Designing a nanobody against the transcriptional regulator MraZ

The target is MraZ from Oscillospiraceae: MLMGQYEHSIDPKNRINFPAKFREQLGESFILTVGLDECVAVYSAEEWDKLEQKINQLPMSRGRSIKRYFFSNAVTVEPDKQGRILLPTHLREYAHLEKDVIVTGASDHAEIWDVTRWQNYIGHLTSESVAEELDSLEF

The starting nanobody, numbered sequentially along its chain, is: EVQLVESGGGLVQPGGSLRLSCVGSGRTSSIDMMGWYRQAPGQEPEFLARITRGGVIDYADSVKGRFTISRDLAKSTVYLQMDYLKPEDTAVYYCNAFFMSDVSEAWGQGTQVTVSS

Modelled complex:
């Protein structure tokens, strides 16, 4: 189970030192792709295989666009000896990652966020009166 | 369980505009993505546009620049604004909801759009 938050900086070669606790749980290589928010989603090979199998059960005409969203943006990465991973340009652009990032656990996957966007997102989630109004409005 | 109802279809001249609406009801808080597809007779369904729970939008190349997806959270409604309509846009337009937790979908019954002079 991936839990917690870790703040990191992107280096001049577009790499981040990925949290050691997450690397132990994700394995020696893992998958980066687009998130449902403007963030990078990070999956272990096992969780990625489970997601792929379920998506492949969708009818081909409808599953194509879902596959394009998640799979065509996906990259396998391996941390280097210093625990750093390269953040591909298309994912940095998708998630607006420039310098400071948060790597956060979301149980079955991890997410990489721009720090400012994360702080704004969390601010909205911790506003109880606003959260109650949003729950009543639904989607 | 989620129910989706499309509206706003109709007959329009080439170059005209229409706005489709998709109203969701039921457990709409579980929806992770909503989108629009269309199907013309004798053709496979075509993806048009999608918006995620976080507000991330994706368009098919065929409609980029002419179609705009948006949402109104207060009304649990997703819209498809269609501008500069062409005869080849004639189809039944379907609203779709996608649920990441079990990788499943819900569909509306469709609304007809006809572009003809």
């Amino acid at each position: 189970m991936l839990m917690g938050q870790y703040e990191h900086s992107i280096d001049p070669k577009n790499r981040i030192n990925f949290p050691a606790k997450f690397r132990e749980q994700l394995g020696e290589s893992f998958i980066l792709t687009v998130g449902l928010d403007e963030c990078v989603a990070v999956y272990s090979a096992e969780e990625w295989d489970k997601l792929e199998q379920k998506i492949n059960q969708l009818p081909m005409s409808r599953g194509r666009s879902i596959k394009r969203y998640f799979f065509s943006n996906a990259v396998t990465v391996e941390p280097d000896k210093q625990g750093r991973i390269l953040l591909p340009t298309h994912l940095r652009e998708y998630a607006h990652l420039e310098k400071d990032v948060i790597v956060t656990g979301a149980s079955d996957h991890a997410e990489i966020w721009d720090v400012t966007r994360w702080q704004n997102y969390i601010g909205h989630l911790t506003s109880e009166s606003v959260a109650e109004e949003l729950d009543s409005l639904e989607f | 369980e989620v129910q989706l109802v499309e509206s706003g279809g109709g007959l329009v001249q080439p170059g005209g505009s229409l706005r489709l609406s998709c109203v969701g009801s039921g457990r709409t808080s579980s929806i992770d993505m909503m989108g629009w597809y269309r199907q013309a007779p004798g053709q496979e369904p075509e993806f048009l546009a999608r918006i995620t729970r976080g507000g991330v939008i994706d368009y098919a190349d065929s409609v980029k620049g002419r179609f705009t997806i948006s949402r109104d959270l207060a009304k649990s409604t997703v819209y498809l604004q269609m501008d500069y309509l062409k005869p080849e846009d004639t189809a039944v337009y379907y609203c779709n909801a996608f649920f990441m937790s079990d990788v499943s979908e819900a569909w509306g019954q469709g609304t007809q759009v006809t572009v003809s002079s």

All structures and binding changes here are computed predictions, not measurements.

Problem 1. A candidate adds G54K, D58N and Y59W to the nanobody's CDR2. Is its predicted binding stronger or weaker than the starting design's?

Solution. Weaker, so the starting design remains the incumbent, the best so far and the base for the next candidate. Binder D58 originally forms a salt bridge with target R68, while G54 and Y59 only graze the target. Neutralizing D58 may be costly, but the candidate cannot be placed reliably, and any of the mutations could be responsible.

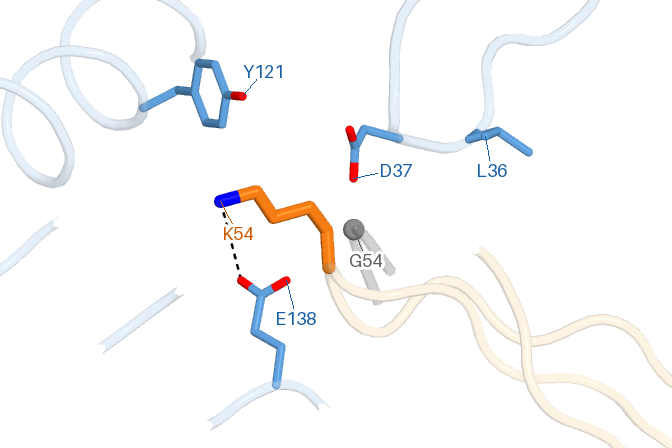
G54K near target L36 and D37, with the old residue gray, the new one orange and the target's residues blue. Only one of the repeated predictions is pictured each time, with dashes for its possible hydrogen bonds; the text counts only contacts that most of the models share.

Problem 2. Label E105F, in CDR3, as a predicted gain, loss or neutral change in binding.

Solution. Gain, and E105F is carried forward. Glutamate lies against target L58 and R62, forming a salt bridge with the latter. Phenylalanine gives up the bridge, keeps both neighbors and reaches target I66. Binder M33 also meets I66, and binder Y37 gains a hydrogen bond to the R62 backbone. Covering this largely hydrophobic patch seems worth more than pairing charges.

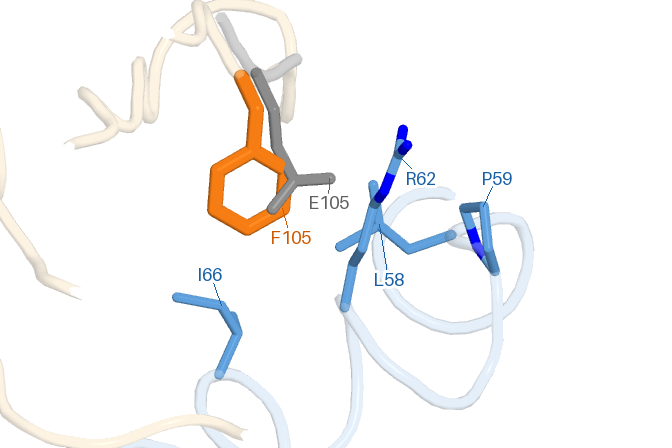
E105F beside target L58, R62 and I66.

Problem 3. Would a candidate with R53V, F98D and M100F outcompete the incumbent for the target?

Solution. No, it is predicted to lose badly, and its binding geometry is uncertain. In the incumbent, CDR2's R53 skims target L36, while CDR3 sets F98 against target I66 and M100 against L51 and F70. A charge beside I66 or a rigid ring replacing flexible methionine could each spoil this hydrophobic fit.

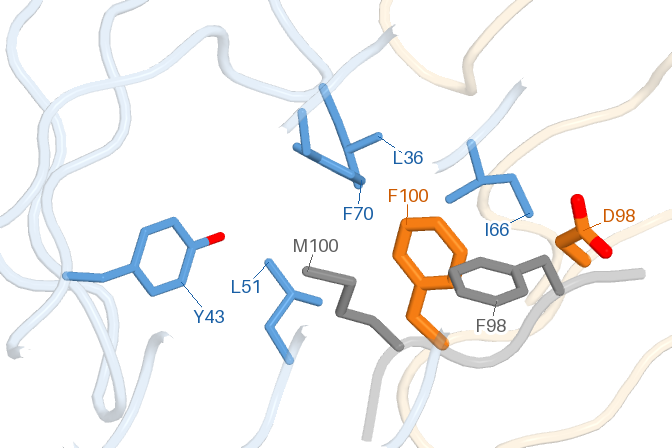
M100F and F98D among target L51, I66 and F70.

Problem 4. Pick the word for predicted binding with the CDR3 mutations S101K, V103R and F105I: stronger or weaker?

Solution. Much weaker, with no dependable placement. Binder S101 is peripheral, but V103 rests on target K54, I55 and L58, and F105 covers the adjoining patch. New positive charges near K54 may be repelled, and isoleucine may cover less than the ring does. These effects cannot be separated.

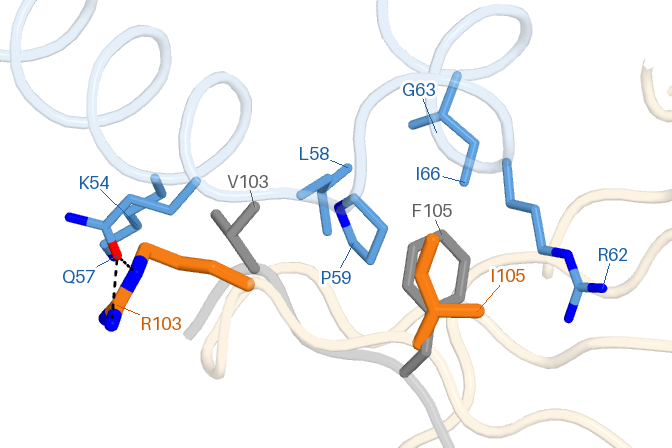
V103R and F105I near target K54, L58, R62 and I66.

Problem 5. Is R50Q with F98L a gain, a loss or neutral for modelled binding?

Solution. Loss. In the incumbent's CDR2, R50 hydrogen-bonds to the side chain and backbone of target S65 and leans on Y69, while binder F98 meets target I66. Shorter replacements might fall short of this helix, although the modelled complex is too uncertain to confirm it.

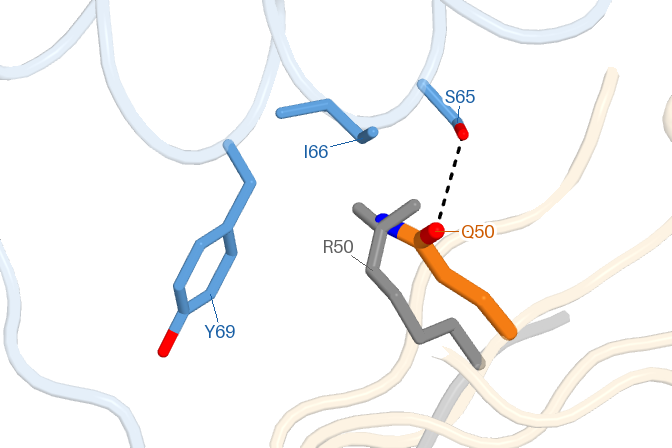
R50Q near target S65, I66 and Y69.

Problem 6. Would S29R with V103L outcompete the incumbent?

Solution. No, it is expected to lose by a wide margin, and no trustworthy arrangement emerges. S29 in CDR1 has no lasting partner, whereas V103 fits against target K54, I55 and L58. Leucine may crowd that site despite being hydrophobic, but the new arginine could also be to blame.

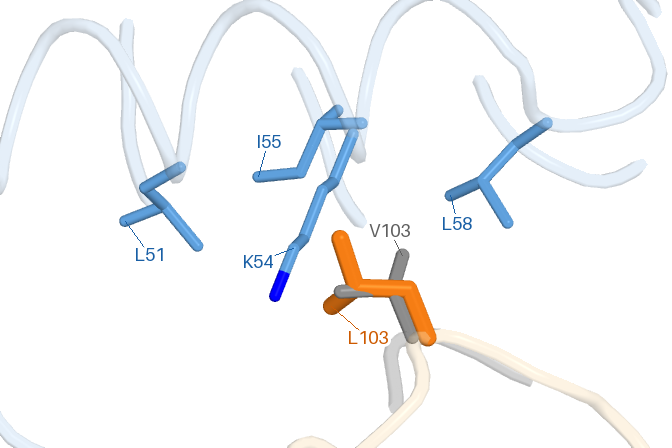
V103L beside target K54, I55 and L58.

Problem 7. Does V56T, in CDR2, make predicted binding stronger or weaker?

Solution. Weaker. Valine touches target D37 and Y94. Threonine, similar in size but polar, instead meets target E38 and hydrogen-bonds to its backbone. The nanobody shifts, its G54 backbone bonding to D37 and its M100 reaching target L36. The new contacts apparently do not repay the loss of the earlier fit.

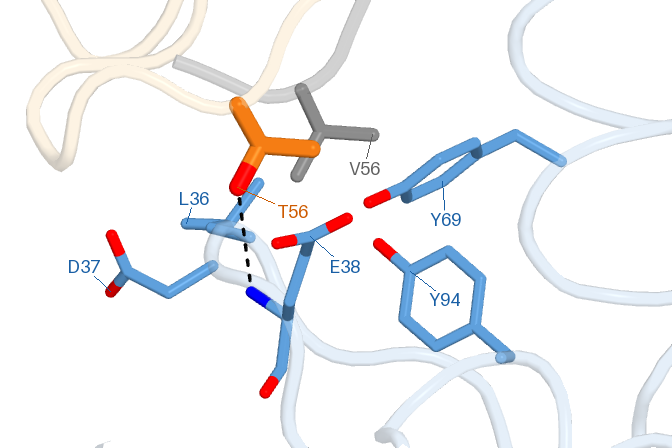
V56T near target D37, E38 and Y94.

Problem 8. Label the combination R27D, S29N and F98L as gain, loss or neutral in computed binding.

Solution. Loss. CDR1 positions 27 and 29 have no persistent target contact before or after. Binder L98 still meets target I66, but binder M33 loses I66 and M100 loses target L51. Phenylalanine at 98 may support the surrounding packing, though F98L is not tested alone.

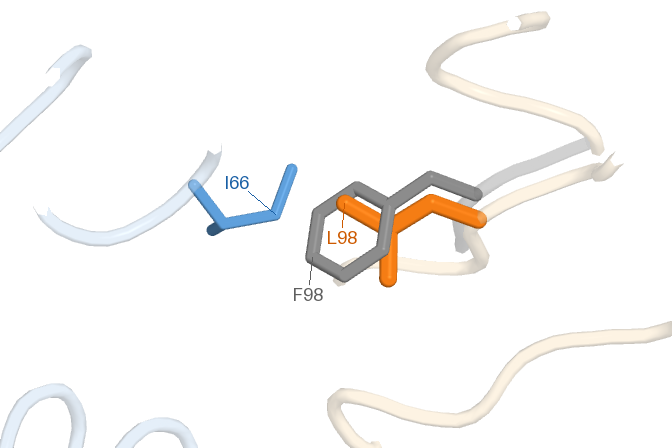
F98L beside target I66.

Problem 9. Would D32M, in CDR1, beat the incumbent to the target?

Solution. No, its predicted binding is far poorer. Aspartate lies against target L36, so a hydrophobic replacement might look attractive, yet the methionine candidate finds no convincing position on the target. The contacts do not explain why.

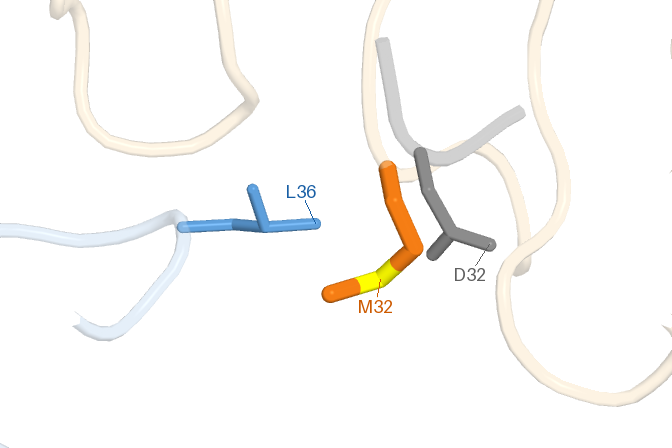
D32M beside target L36.

Problem 10. With G54A, M100L and F105E, is binding expected to be stronger or weaker?

Solution. Weaker. Binder position 54 trades a backbone hydrogen bond with target L36 for contact with D37. Leucine at 100 keeps target F70 but exchanges L51 for L36. Glutamate at 105 restores the bridge to target R62, while both it and binder M33 lose I66. This agrees with the earlier preference for F105, though the other mutations may contribute.

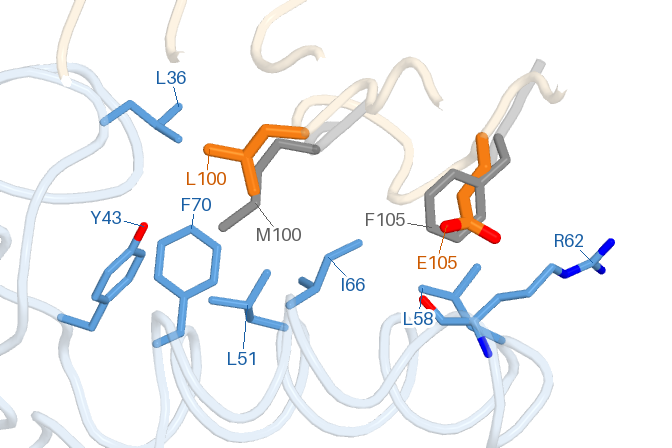
M100L and F105E among target L36, L51, R62, I66 and F70.

Problem 11. Classify S29P as a predicted gain, loss or neutral change.

Solution. Neutral, and the incumbent stays. Serine makes no consistent contact, and proline only brushes target E138. This edge of CDR1 appears to tolerate a stiffer backbone without profiting from it.

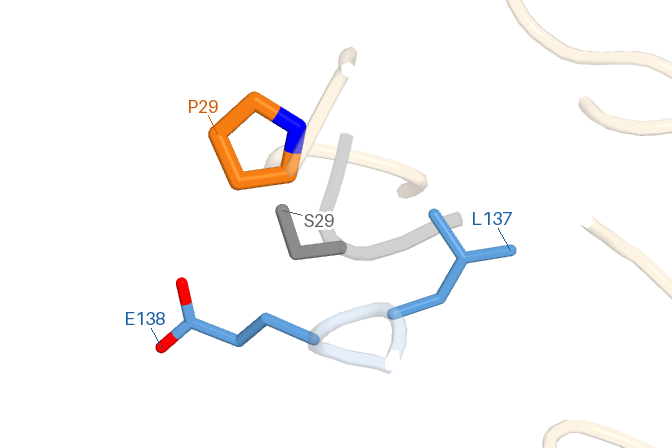
S29P near target L137 and E138.

Problem 12. Would F105W outcompete the incumbent?

Solution. No, it is predicted to fall far behind. Phenylalanine fits against target L58, R62 and I66, whereas the tryptophan candidate cannot be positioned with confidence. The double ring may be too bulky, suggesting that shape matters here as well as hydrophobicity.

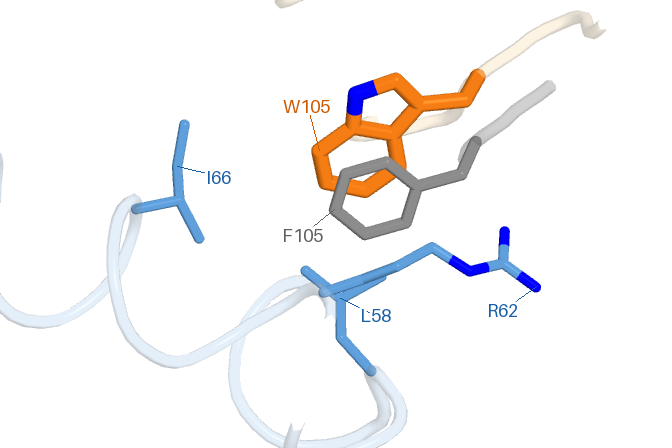
F105W beside target L58, R62 and I66.

Problem 13. Pick the word for modelled binding with T52V and Y59F, both in CDR2: stronger or weaker?

Solution. Stronger, and both mutations join the incumbent. Valine loses threonine's hydrogen bond to the target L36 backbone but stays against L36 and Y69, neighbors that plausibly suit a nonpolar side chain. Position 59 has no regular partner either way. Elsewhere, binder E44 gains target S61 and M100 gains L36, while binder M33 loses L36 and R50 loses Y69. Neither mutation can be credited alone.

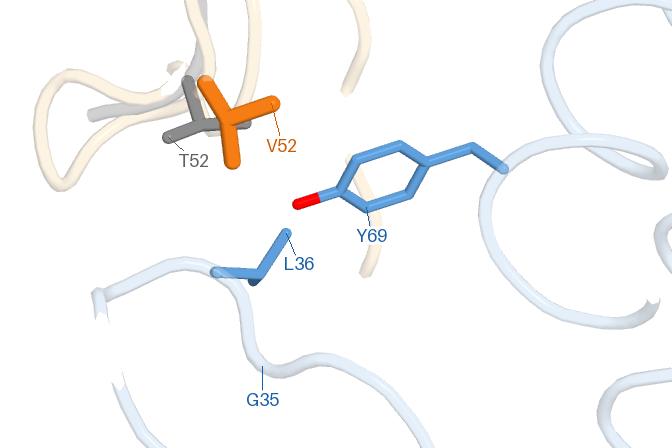
T52V near target G35, L36 and Y69.

Problem 14. Label R50Y as gain, loss or neutral for predicted binding.

Solution. A large loss. Arginine touches and hydrogen-bonds to target S65, which tyrosine abandons for Y69. Binder M33 also loses target F70, and framework E44 loses its hydrogen bond and packing with target S61. A rigid ring probably cannot reproduce arginine's long, flexible polar reach.

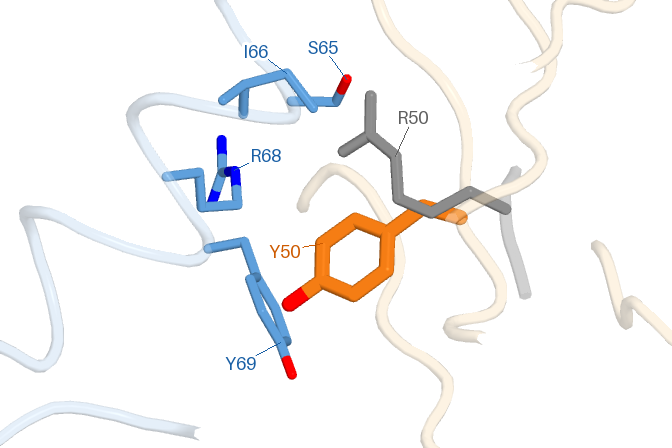
R50Y near target S65, R68 and Y69.

Problem 15. Would a candidate with V56T, F59Q and S101R outcompete the incumbent?

Solution. Yes, it is predicted to, and it becomes the incumbent. Threonine at 56 now keeps valine's contact with target Y94. Position 59 still lacks a stable partner, and 101 still only grazes target K54. Binder R50 gains target I66, while E44 loses its hydrogen bond to target S61. These changes do not clearly explain the gain. Since V56T alone loses in Problem 7, either its effect depends on context or its companions outweigh it.

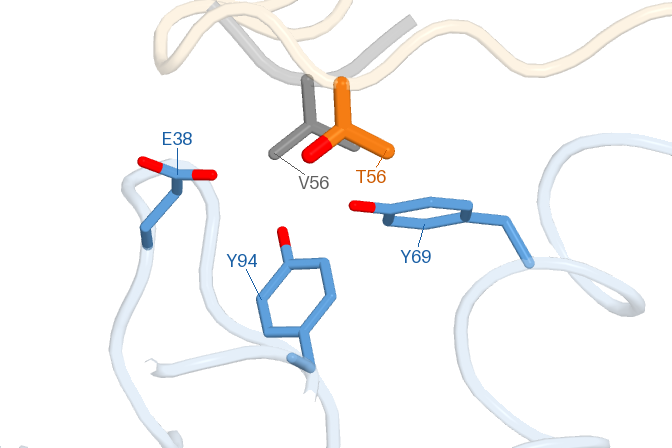
V56T near target E38, Y69 and Y94.

Problem 16. Do D58H and R101Y make computed binding stronger or weaker?

Solution. Much weaker. Histidine at 58 keeps aspartate's contact with target Y69 but loses the salt bridge to R68. Position 101 remains at the fringe of target K54. The missing charge pair is the likelier cause, consistent with the earlier D58N candidate, although neither isolates it.

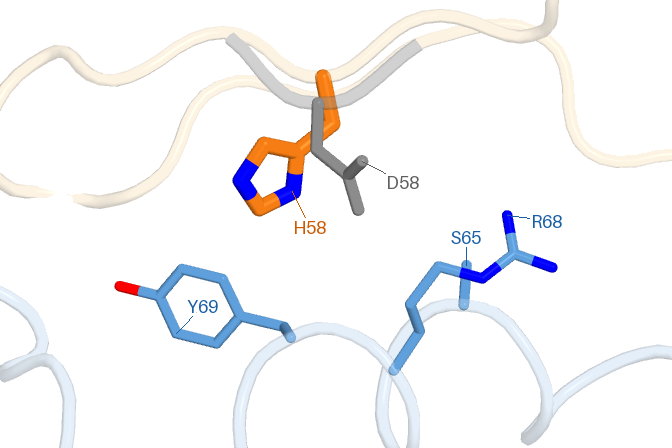
D58H near target S65, R68 and Y69.

Problem 17. Is I57L, in CDR2, a predicted gain, a loss or neutral?

Solution. Neutral, so it is not kept. Neither side chain holds a target contact, and exchanging similar hydrophobic residues presumably leaves the neighboring positions undisturbed.

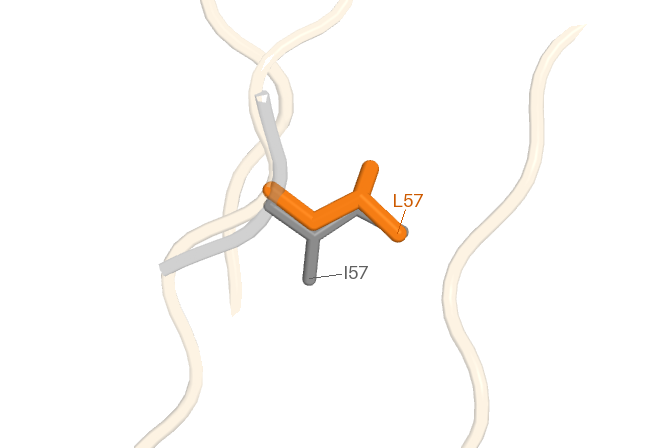
I57L, with no target residue close enough to draw.

The best design is the candidate from Problem 15, carrying T52V, V56T, Y59Q, S101R and E105F. It is predicted to bind far better than the starting design, with moderate confidence in its modelled interface.

Its sequence is: EVQLVESGGGLVQPGGSLRLSCVGSGRTSSIDMMGWYRQAPGQEPEFLARIVRGGTIDQADSVKGRFTISRDLAKSTVYLQMDYLKPEDTAVYYCNAFFMRDVSFAWGQGTQVTVSS

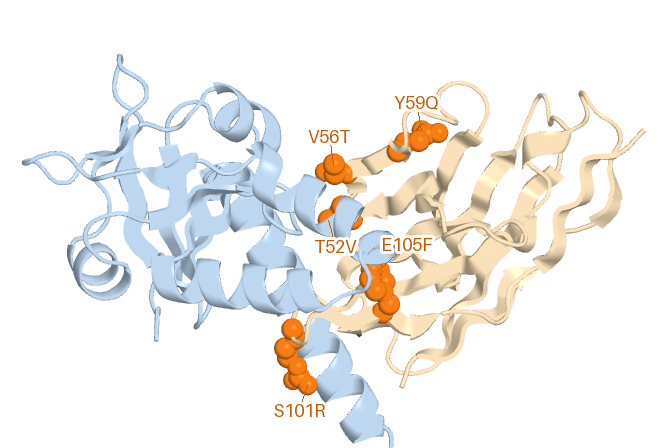
The final complex, with the target pale blue, the binder pale orange and the side chains that differ from the start as orange spheres.

The predictions favor a binder that covers MraZ's helices with closely fitted hydrophobic side chains. In CDR3, that means F105 against target L58, R62 and I66, F98 against I66, flexible M100 against L36, L51 and F70, and small V103 against K54, I55 and L58. Only F105 is established as a gain by a single mutation. Binder M33, V52 and T56 extend the packing toward target Y69 and Y94, and framework F47 and W107 rest on target S65 and R62.

They also favor specific polar partners: binder R50 and Y37 hydrogen-bonding to target S65, an acidic residue at 58 facing target R68, and the G54 backbone bonding to that of target L36. They disfavor tryptophan at 105, tyrosine at 50 and methionine in place of D32. Less certainly, since the evidence comes from combined mutations, they argue against charges at 98 or 103 and against neutralizing D58.